Client: The target is a rhodanese domain-containing protein from the grass family, Poaceae, possibly just one domain of it: MGSLRGGGSGVQEAAAEREARSVDAEEACALLSAGRHRYLDVRMWEDFDKGHVAGARNVPYYLSVTPRAREKNPHFVDQVAALYATHDPIIVGCRSGVRSKLATADLVAAGFKNVRNLEGGYLSLLRAANQEPPET

The starting design is a 75-residue minibinder: QAYPASVRRLRSPDPARPRYLLELPSGNVIVLELGRPGDPEARAALRRILRRILSPADAEAAVREAFRQIEELAQ

A model of the two together, with the target as the first chain:
Amino acid sequence: MGSLRGGGSGVQEAAAEREARSVDAEEACALLSAGRHRYLDVRMWEDFDKGHVAGARNVPYYLSVTPRAREKNPHFVDQVAALYATHDPIIVGCRSGVRSKLATADLVAAGFKNVRNLEGGYLSLLRAANQEPPET
Amino acid sequence: QAYPASVRRLRSPDPARPRYLLELPSGNVIVLELGRPGDPEARAALRRILRRILSPADAEAAVREAFRQIEELAQ
């Protein structure tokens, strides 16, 4: 079986790996259009249902948000591992990119080798799809 | 009519509390943990989640289909 490094355990290494594993909306669109990459949407179920990337799968990072607390999905990594192999190329997105950055770090720590956070999240993909400016 | 959802069994650290992954055709993924066969609390919890995203008729059909598949996997 593939070996897992202790990658992501050190603060300096984890931070560098997270930065190297991000894409912007233009890159994400290209990768998804090429058909090699999967899109993992980590928003809550209701938000996914209102609109999402075609072919995306939804595994919420938080199960609920109340005034008192955010309830993290305790099975997040196990759920993703049931859907994808550790070297599958995955783009991880939420609404704005903040939650999915945390989700990407958790997946890297669990041994996923080819996961990338979508900077700007689903909102950035919508903006890119509605605007085709040569330079913004 | 039968709702086209898929269920698979997940690894569970407690064999008395098996876990199942339900995937809807839309791409929503839901995990259930049962405390006993046909667990009515798990069934009610699934219904509440599905009513957040499906019509009442589709939610009930999806619950029936999910538990039919869970029973099959438990054999």

Where do they meet?

Consultant: The target's site includes W45, E46, F48, D49, D78, Q79, A82 and L83 in helices, R57, N58, V59 and L63 in strands, and H52, A56, P60 and H75 in loops. The binder's third strand makes backbone hydrogen bonds with N58 and W45, its first helix rests on W45 and E46, and its other strands reach R57, H75, Q79 and A82. All structures and outcomes here are computer predictions of binding, not measurements. Each trial is compared with the current lead, initially the starting design.

Client: Take V29->A, in the binder's third strand. The valine lies against the target's N58 and V59, while its backbone hydrogen-bonds to W45 and N58.

Consultant: It ranks about level, so the lead stays. Alanine keeps the backbone bonds but loses the side-chain packing. Elsewhere, binder L10 gains contact with target A82, and binder I53 leaves target D49. The backbone probably does the essential work at this position.

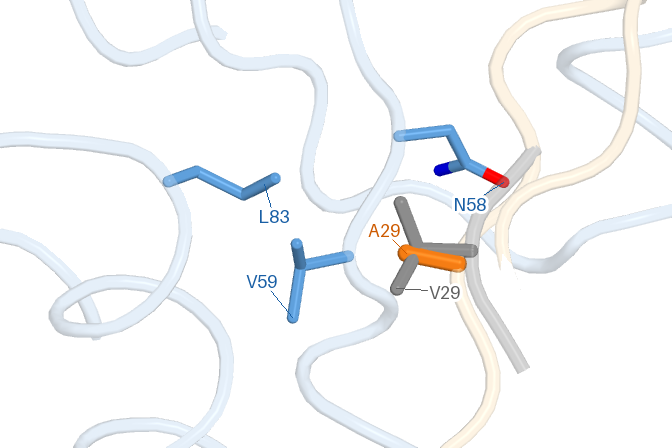
V29->A beside target N58, V59 and L83, with the old side chain gray, the new one orange and target residues blue. Throughout, dashed lines are the polar contacts of just the one model drawn; the discussion ignores those that don't recur across predictions.

Client: What about R52->K? This arginine in the binder's first helix leans on the target's W45 and E46 and forms a salt bridge with E46.

Consultant: The variant ranks lower, and the prediction finds no reliable placement for it. Lysine keeps the positive charge, so charge alone seems insufficient. Arginine's flat guanidinium group may be better at lying against a tryptophan while pairing with a carboxylate.

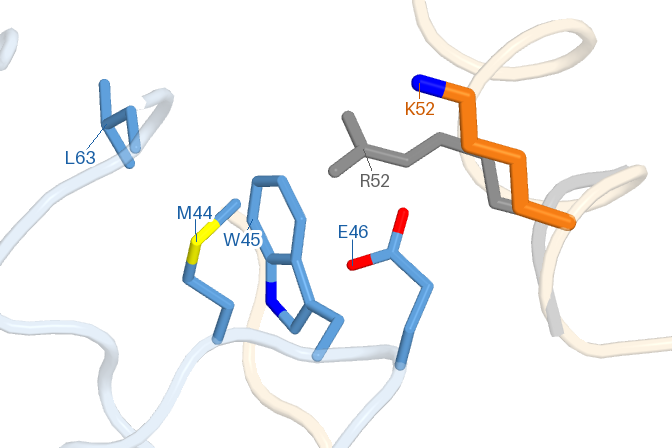
R52->K, overlaid on the lead's pose, near target W45, E46 and L63.

Client: And R52->E, at that same contact with W45 and E46?

Consultant: It scores below the lead, with an uncertain binding mode. Glutamate would put a negative charge beside the target's E46. Repulsion is plausible, though the lysine result suggests that losing arginine's shape is already costly.

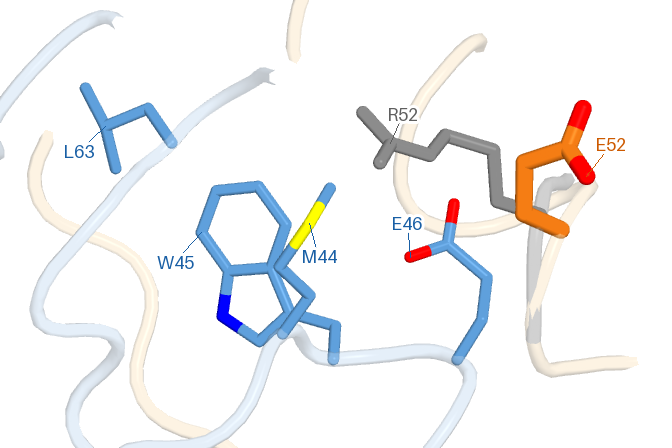
R52->E, overlaid on the lead's pose, near target W45, E46 and L63.

Client: How does G27->D fare? The glycine, in the binder's third strand, shares a backbone hydrogen bond with the target's N58.

Consultant: It ranks lower, and no dependable complex emerges. Glycine fits tight spaces and adopts backbone angles that other residues resist. Aspartate may crowd the target or distort the strand pairing.

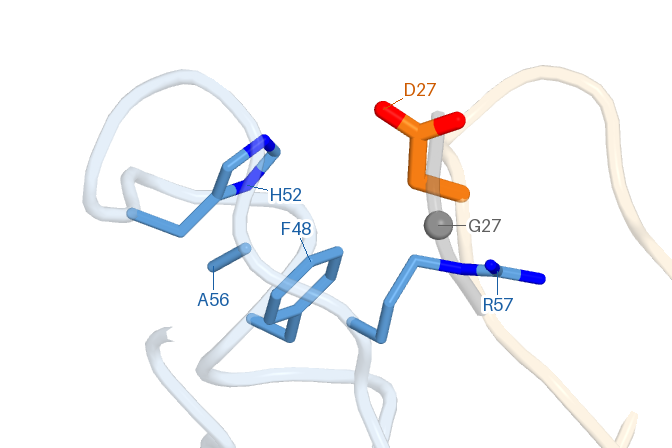
G27->D with target F48, H52, A56 and R57.

Client: In the binder's second strand, E23 forms a salt bridge with the target's R57. What does E23->Q do?

Consultant: The design scores below the lead, and its docking becomes uncertain. Glutamine is nearly the same size but neutral, which points to the negative charge as part of what this position supplies.

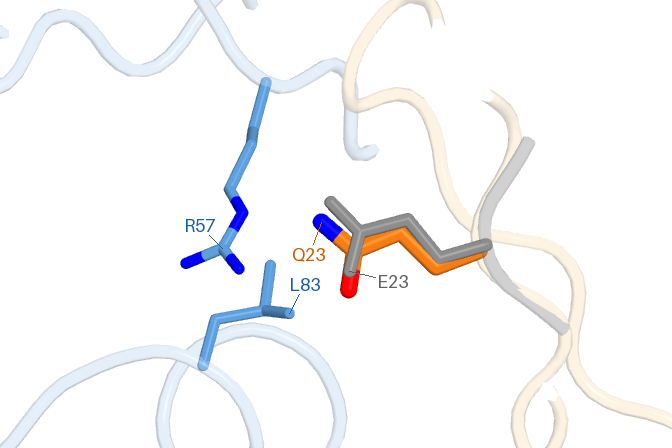
E23->Q, overlaid on the lead's pose, near target R57 and L83.

Client: Suppose the partner for R57 is aromatic, with E23->Y.

Consultant: That also ranks lower, without a trustworthy pose. Tyrosine can stack against arginine in principle, but here a bulky neutral ring apparently cannot stand in for the salt bridge.

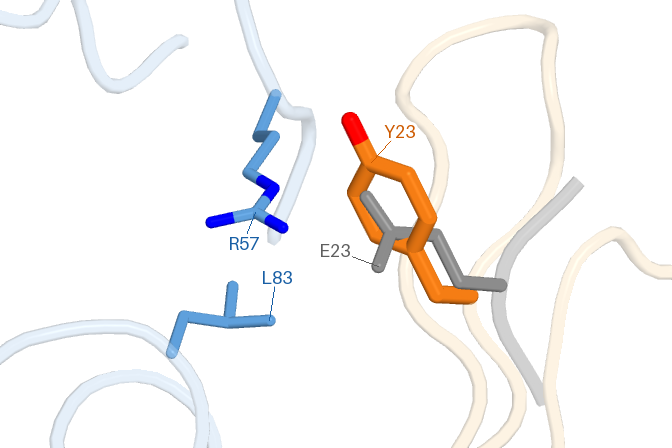
E23->Y, overlaid on the lead's pose, near target R57 and L83.

Client: What happens with V29->T, replacing the binder valine that touches the target's N58 and V59?

Consultant: It falls below the lead in the ranking and cannot be placed with confidence. Threonine resembles valine in shape but swaps a methyl for a hydroxyl. Since alanine is tolerated, the likely trouble is a polar group in the greasy surroundings of target V59 and L83.

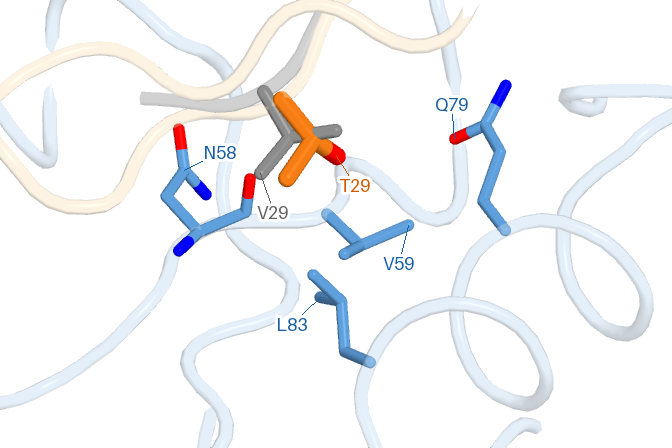
V29->T, overlaid on the lead's pose, near target N58, V59, Q79 and L83.

Client: Consider L21->V, in the binder's second strand. The leucine only grazes the target's Q79 and A82.

Consultant: The ranking is essentially unchanged, and the lead stays. Valine has no lasting contact with the target. Binder L10 picks up target A82, while binder R19 loses its hydrogen bond and packing with target H75. The leucine's light touch appears dispensable.

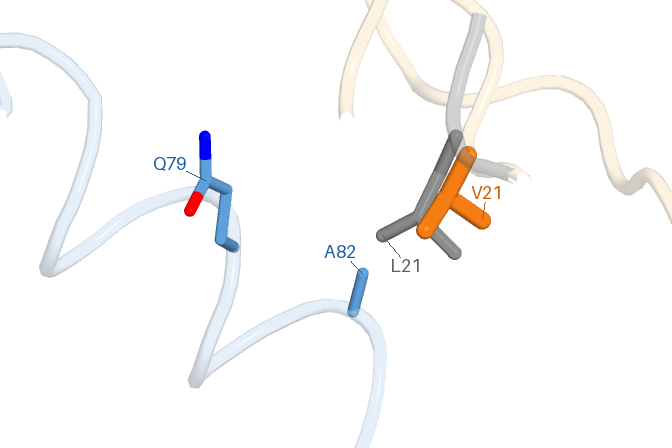
L21->V with target Q79 and A82.

Client: How about E23->N, in place of the binder glutamate that pairs with target R57?

Consultant: Asparagine scores below the lead and leaves the pose unresolved. It is both shorter and uncharged, so it cannot form the salt bridge, which fits the glutamine result.

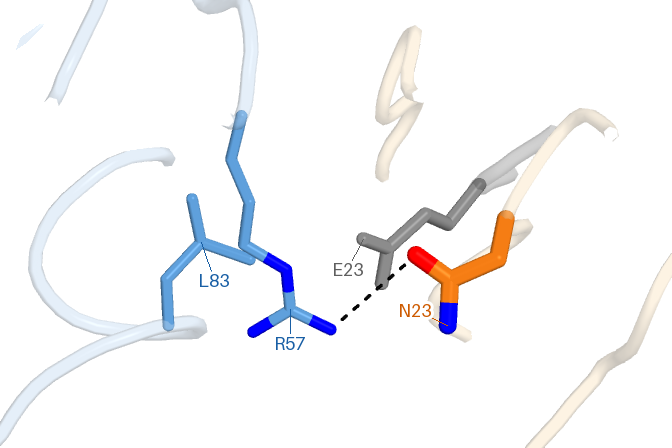
E23->N with target R57 and L83.

Client: And E23->D, which still offers R57 a negative charge?

Consultant: It ranks lower as well, again with no convincing arrangement. Aspartate is one methylene shorter than glutamate. Taken together, the variants suggest that pairing with the target's R57 takes both the charge and the reach.

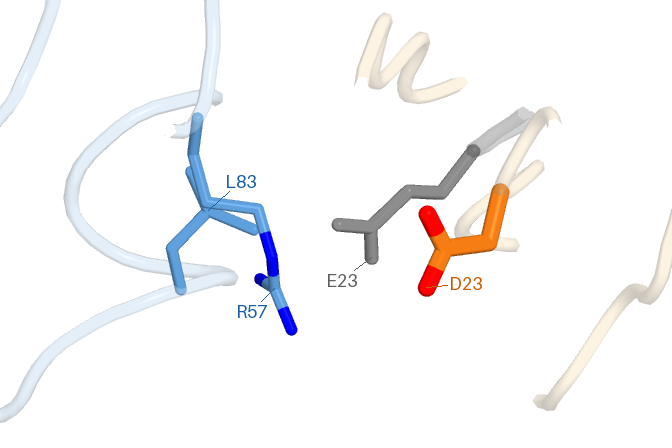
E23->D with target R57 and L83.

Client: Binder R19, in the second strand, hydrogen-bonds to the target's H75 and rests against it. What comes of R19->I?

Consultant: The variant scores below the lead, and where it sits is unclear. Isoleucine lacks arginine's length, charge and side-chain hydrogen bonding. However, L21->V loses the H75 contact at no evident cost, so that contact alone does not explain the drop.

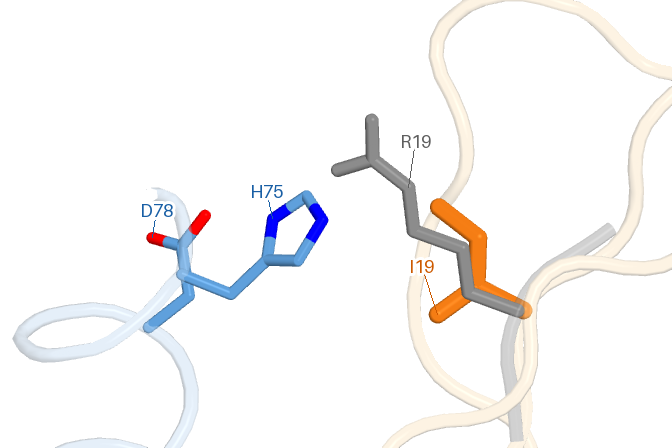
R19->I, overlaid on the lead's pose, near target H75 and D78.

Client: What about N28->Q, in the binder's third strand? The asparagine nestles against the target's W45 and F48 and hydrogen-bonds to N58.

Consultant: It ranks far higher and becomes the current lead. Glutamine still lies against W45 and F48, now also packs against N58, and trades the hydrogen bond to N58 for one to the backbone of W45. The extra methylene probably lets the amide reach a better partner while filling the space beside the aromatic rings.

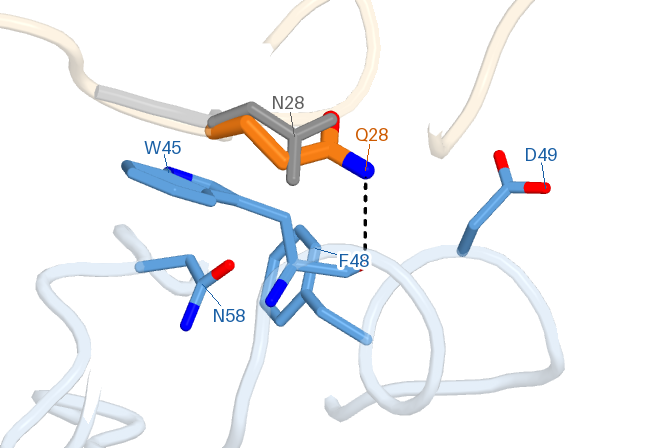
N28->Q with target W45, F48, D49 and N58.

Client: With Q28 in place, take V31->S. This valine, further along the same strand, touches the target's Q79.

Consultant: The result scores far above the current lead and replaces it, so Q28 and S31 both carry forward. Serine keeps the contact with Q79 and adds a hydrogen bond to it. A small hydroxyl likely suits that polar side chain better than valine's methyl groups do.

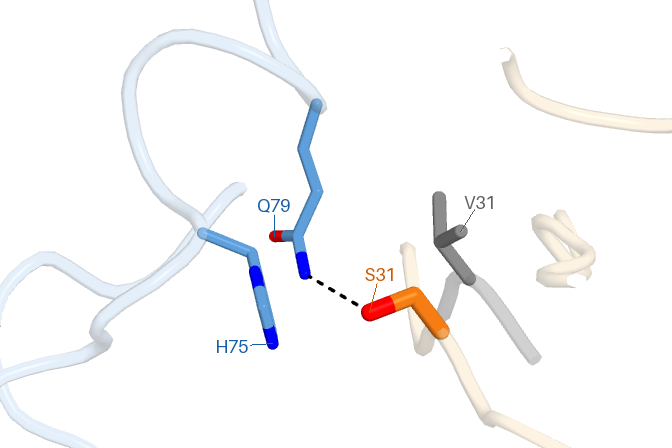
V31->S with target H75 and Q79.

Client: What does Q28->E do? The binder's glutamine bonds to the backbone of target W45 and sits against W45, F48 and N58.

Consultant: It ranks far lower, with no credible docking. Glutamate has a similar shape but lacks the amide NH2 that can donate a hydrogen bond to a backbone carbonyl. It would also bring a negative charge near the aromatic rings and the target's D49. Either effect could contribute.

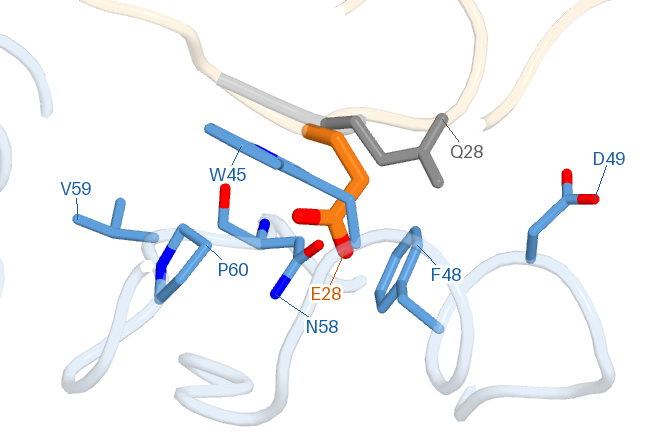
Q28->E, overlaid on the lead's pose, near target W45, F48, D49 and N58.

Client: In the current lead, binder R19 hydrogen-bonds to target H75. How does R19->L compare?

Consultant: Leucine scores far below the lead, and the pose is in doubt. As with isoleucine, a shorter hydrophobic side chain seems ill suited to the polar patch around target H75 and D78. Whether charge, reach or an effect on the binder's own fold matters most remains open.

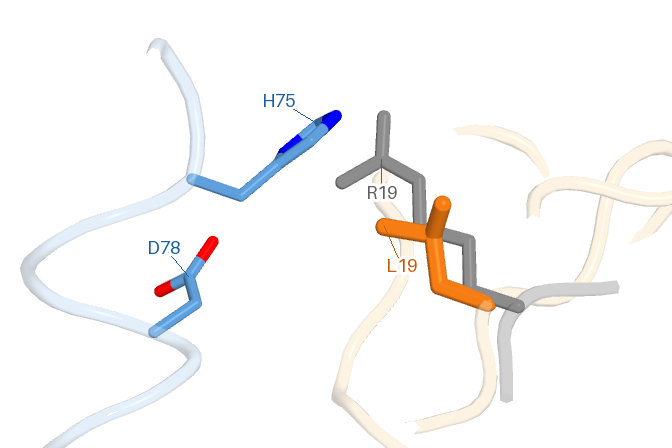
R19->L with target H75 and D78.

Client: Binder L10 sits in a loop and just brushes the target's A82. What happens with L10->K?

Consultant: The design ranks far lower and has no well-defined placement. So faint a contact does not explain so large a loss. Lysine may be unwelcome beside the nonpolar A82, or the leucine may help hold the binder's loop in shape.

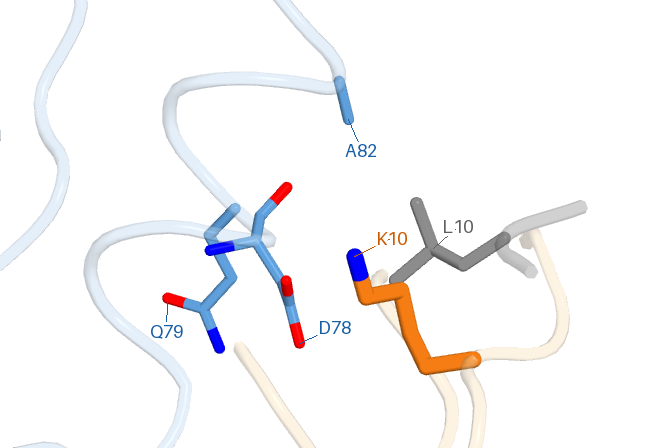
L10->K with target D78, Q79 and A82.

Client: And L10->I, at that same light contact with A82?

Consultant: It scores about even with the current lead, which stays. Isoleucine settles against A82, while binder V29 loses a contact it has with target L83 in the lead. Alongside the lysine result, this suggests that hydrophobic character matters more here than exact shape.

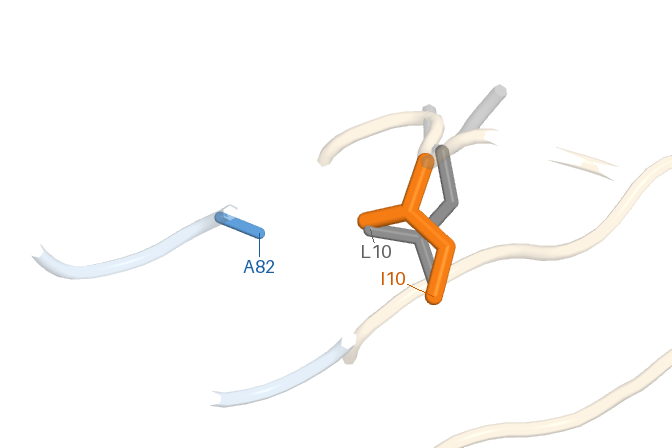
L10->I with target A82.

Client: In the current lead, binder L21 rests against target Q79. What about L21->Y?

Consultant: That ranks far lower. Tyrosine contacts the target's A82 and L83 instead, and binder R52 loses the hydrogen bond it makes in the lead to the backbone of target L63. Since the smaller valine is tolerated in the starting design, the ring may be too bulky and shift the binder. New contacts do not guarantee better predicted binding.

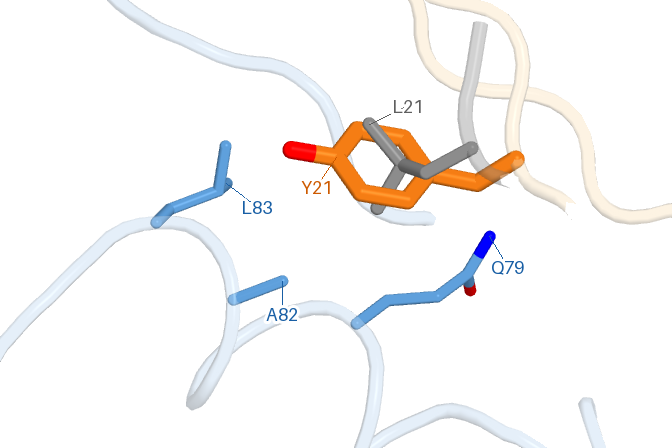
L21->Y with target Q79, A82 and L83.

Client: What does E71->R do? This glutamate, in the binder's second helix, has no persistent contact with the target.

Consultant: The ranking holds about steady, and the change is not kept. Arginine makes no persistent contact either, so the position is probably too far from the interface for a charge reversal to matter.

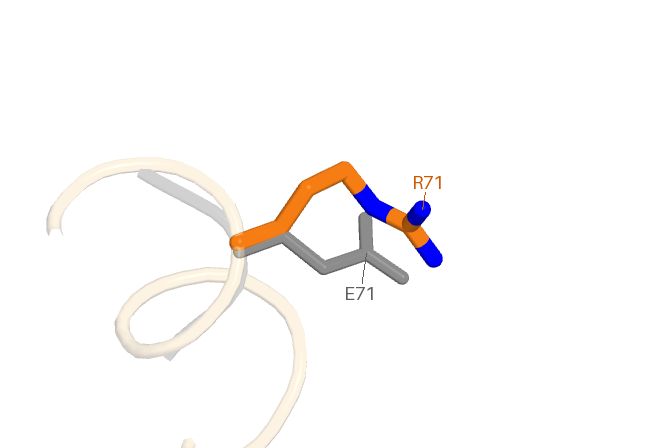
E71->R, with no target residue close enough to be drawn.

Client: Which design comes out on top?

Consultant: The one carrying N28->Q/V31->S. It ranks far higher than the starting design, and its interface is predicted with confidence. Its sequence is: QAYPASVRRLRSPDPARPRYLLELPSGQVISLELGRPGDPEARAALRRILRRILSPADAEAAVREAFRQIEELAQ

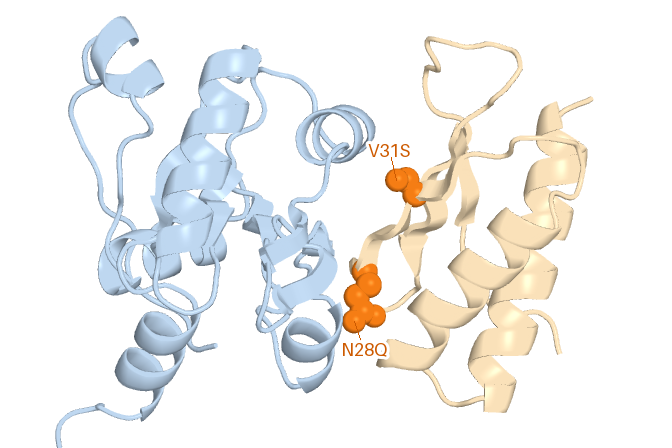
The whole final complex, with the target pale blue, the binder pale orange and the side chains that differ from the start as orange spheres.

Client: So what does this target want from a binder?

Consultant: The predictions favor a strand that makes backbone hydrogen bonds to the target's N58 and W45. On that binder strand, they favor glycine at 27, glutamine at 28 to reach the W45 backbone, a small nonpolar residue such as valine or alanine at 29, and serine at 31 to bond with target Q79.

Around it, they favor binder R52 against target W45 and E46, binder E23 paired with target R57, and binder R19 near target H75. Binder positions 10 and 21 appear to suit modest aliphatic side chains. In the model, binder I30, I49 and I53 also cover target W45, and binder R8 bonds to the backbone of target A82 despite lying near the like-charged R57, but no trial tests those residues.

On the binder, the predictions argue against acids at 27, 28 or 52, threonine at 29, lysine at 10, tyrosine at 21, aliphatic residues at 19 and neutral ones at 23. Even keeping the charge, as in R52->K or E23->D, lowers predicted binding, so length and shape seem to count alongside chemistry.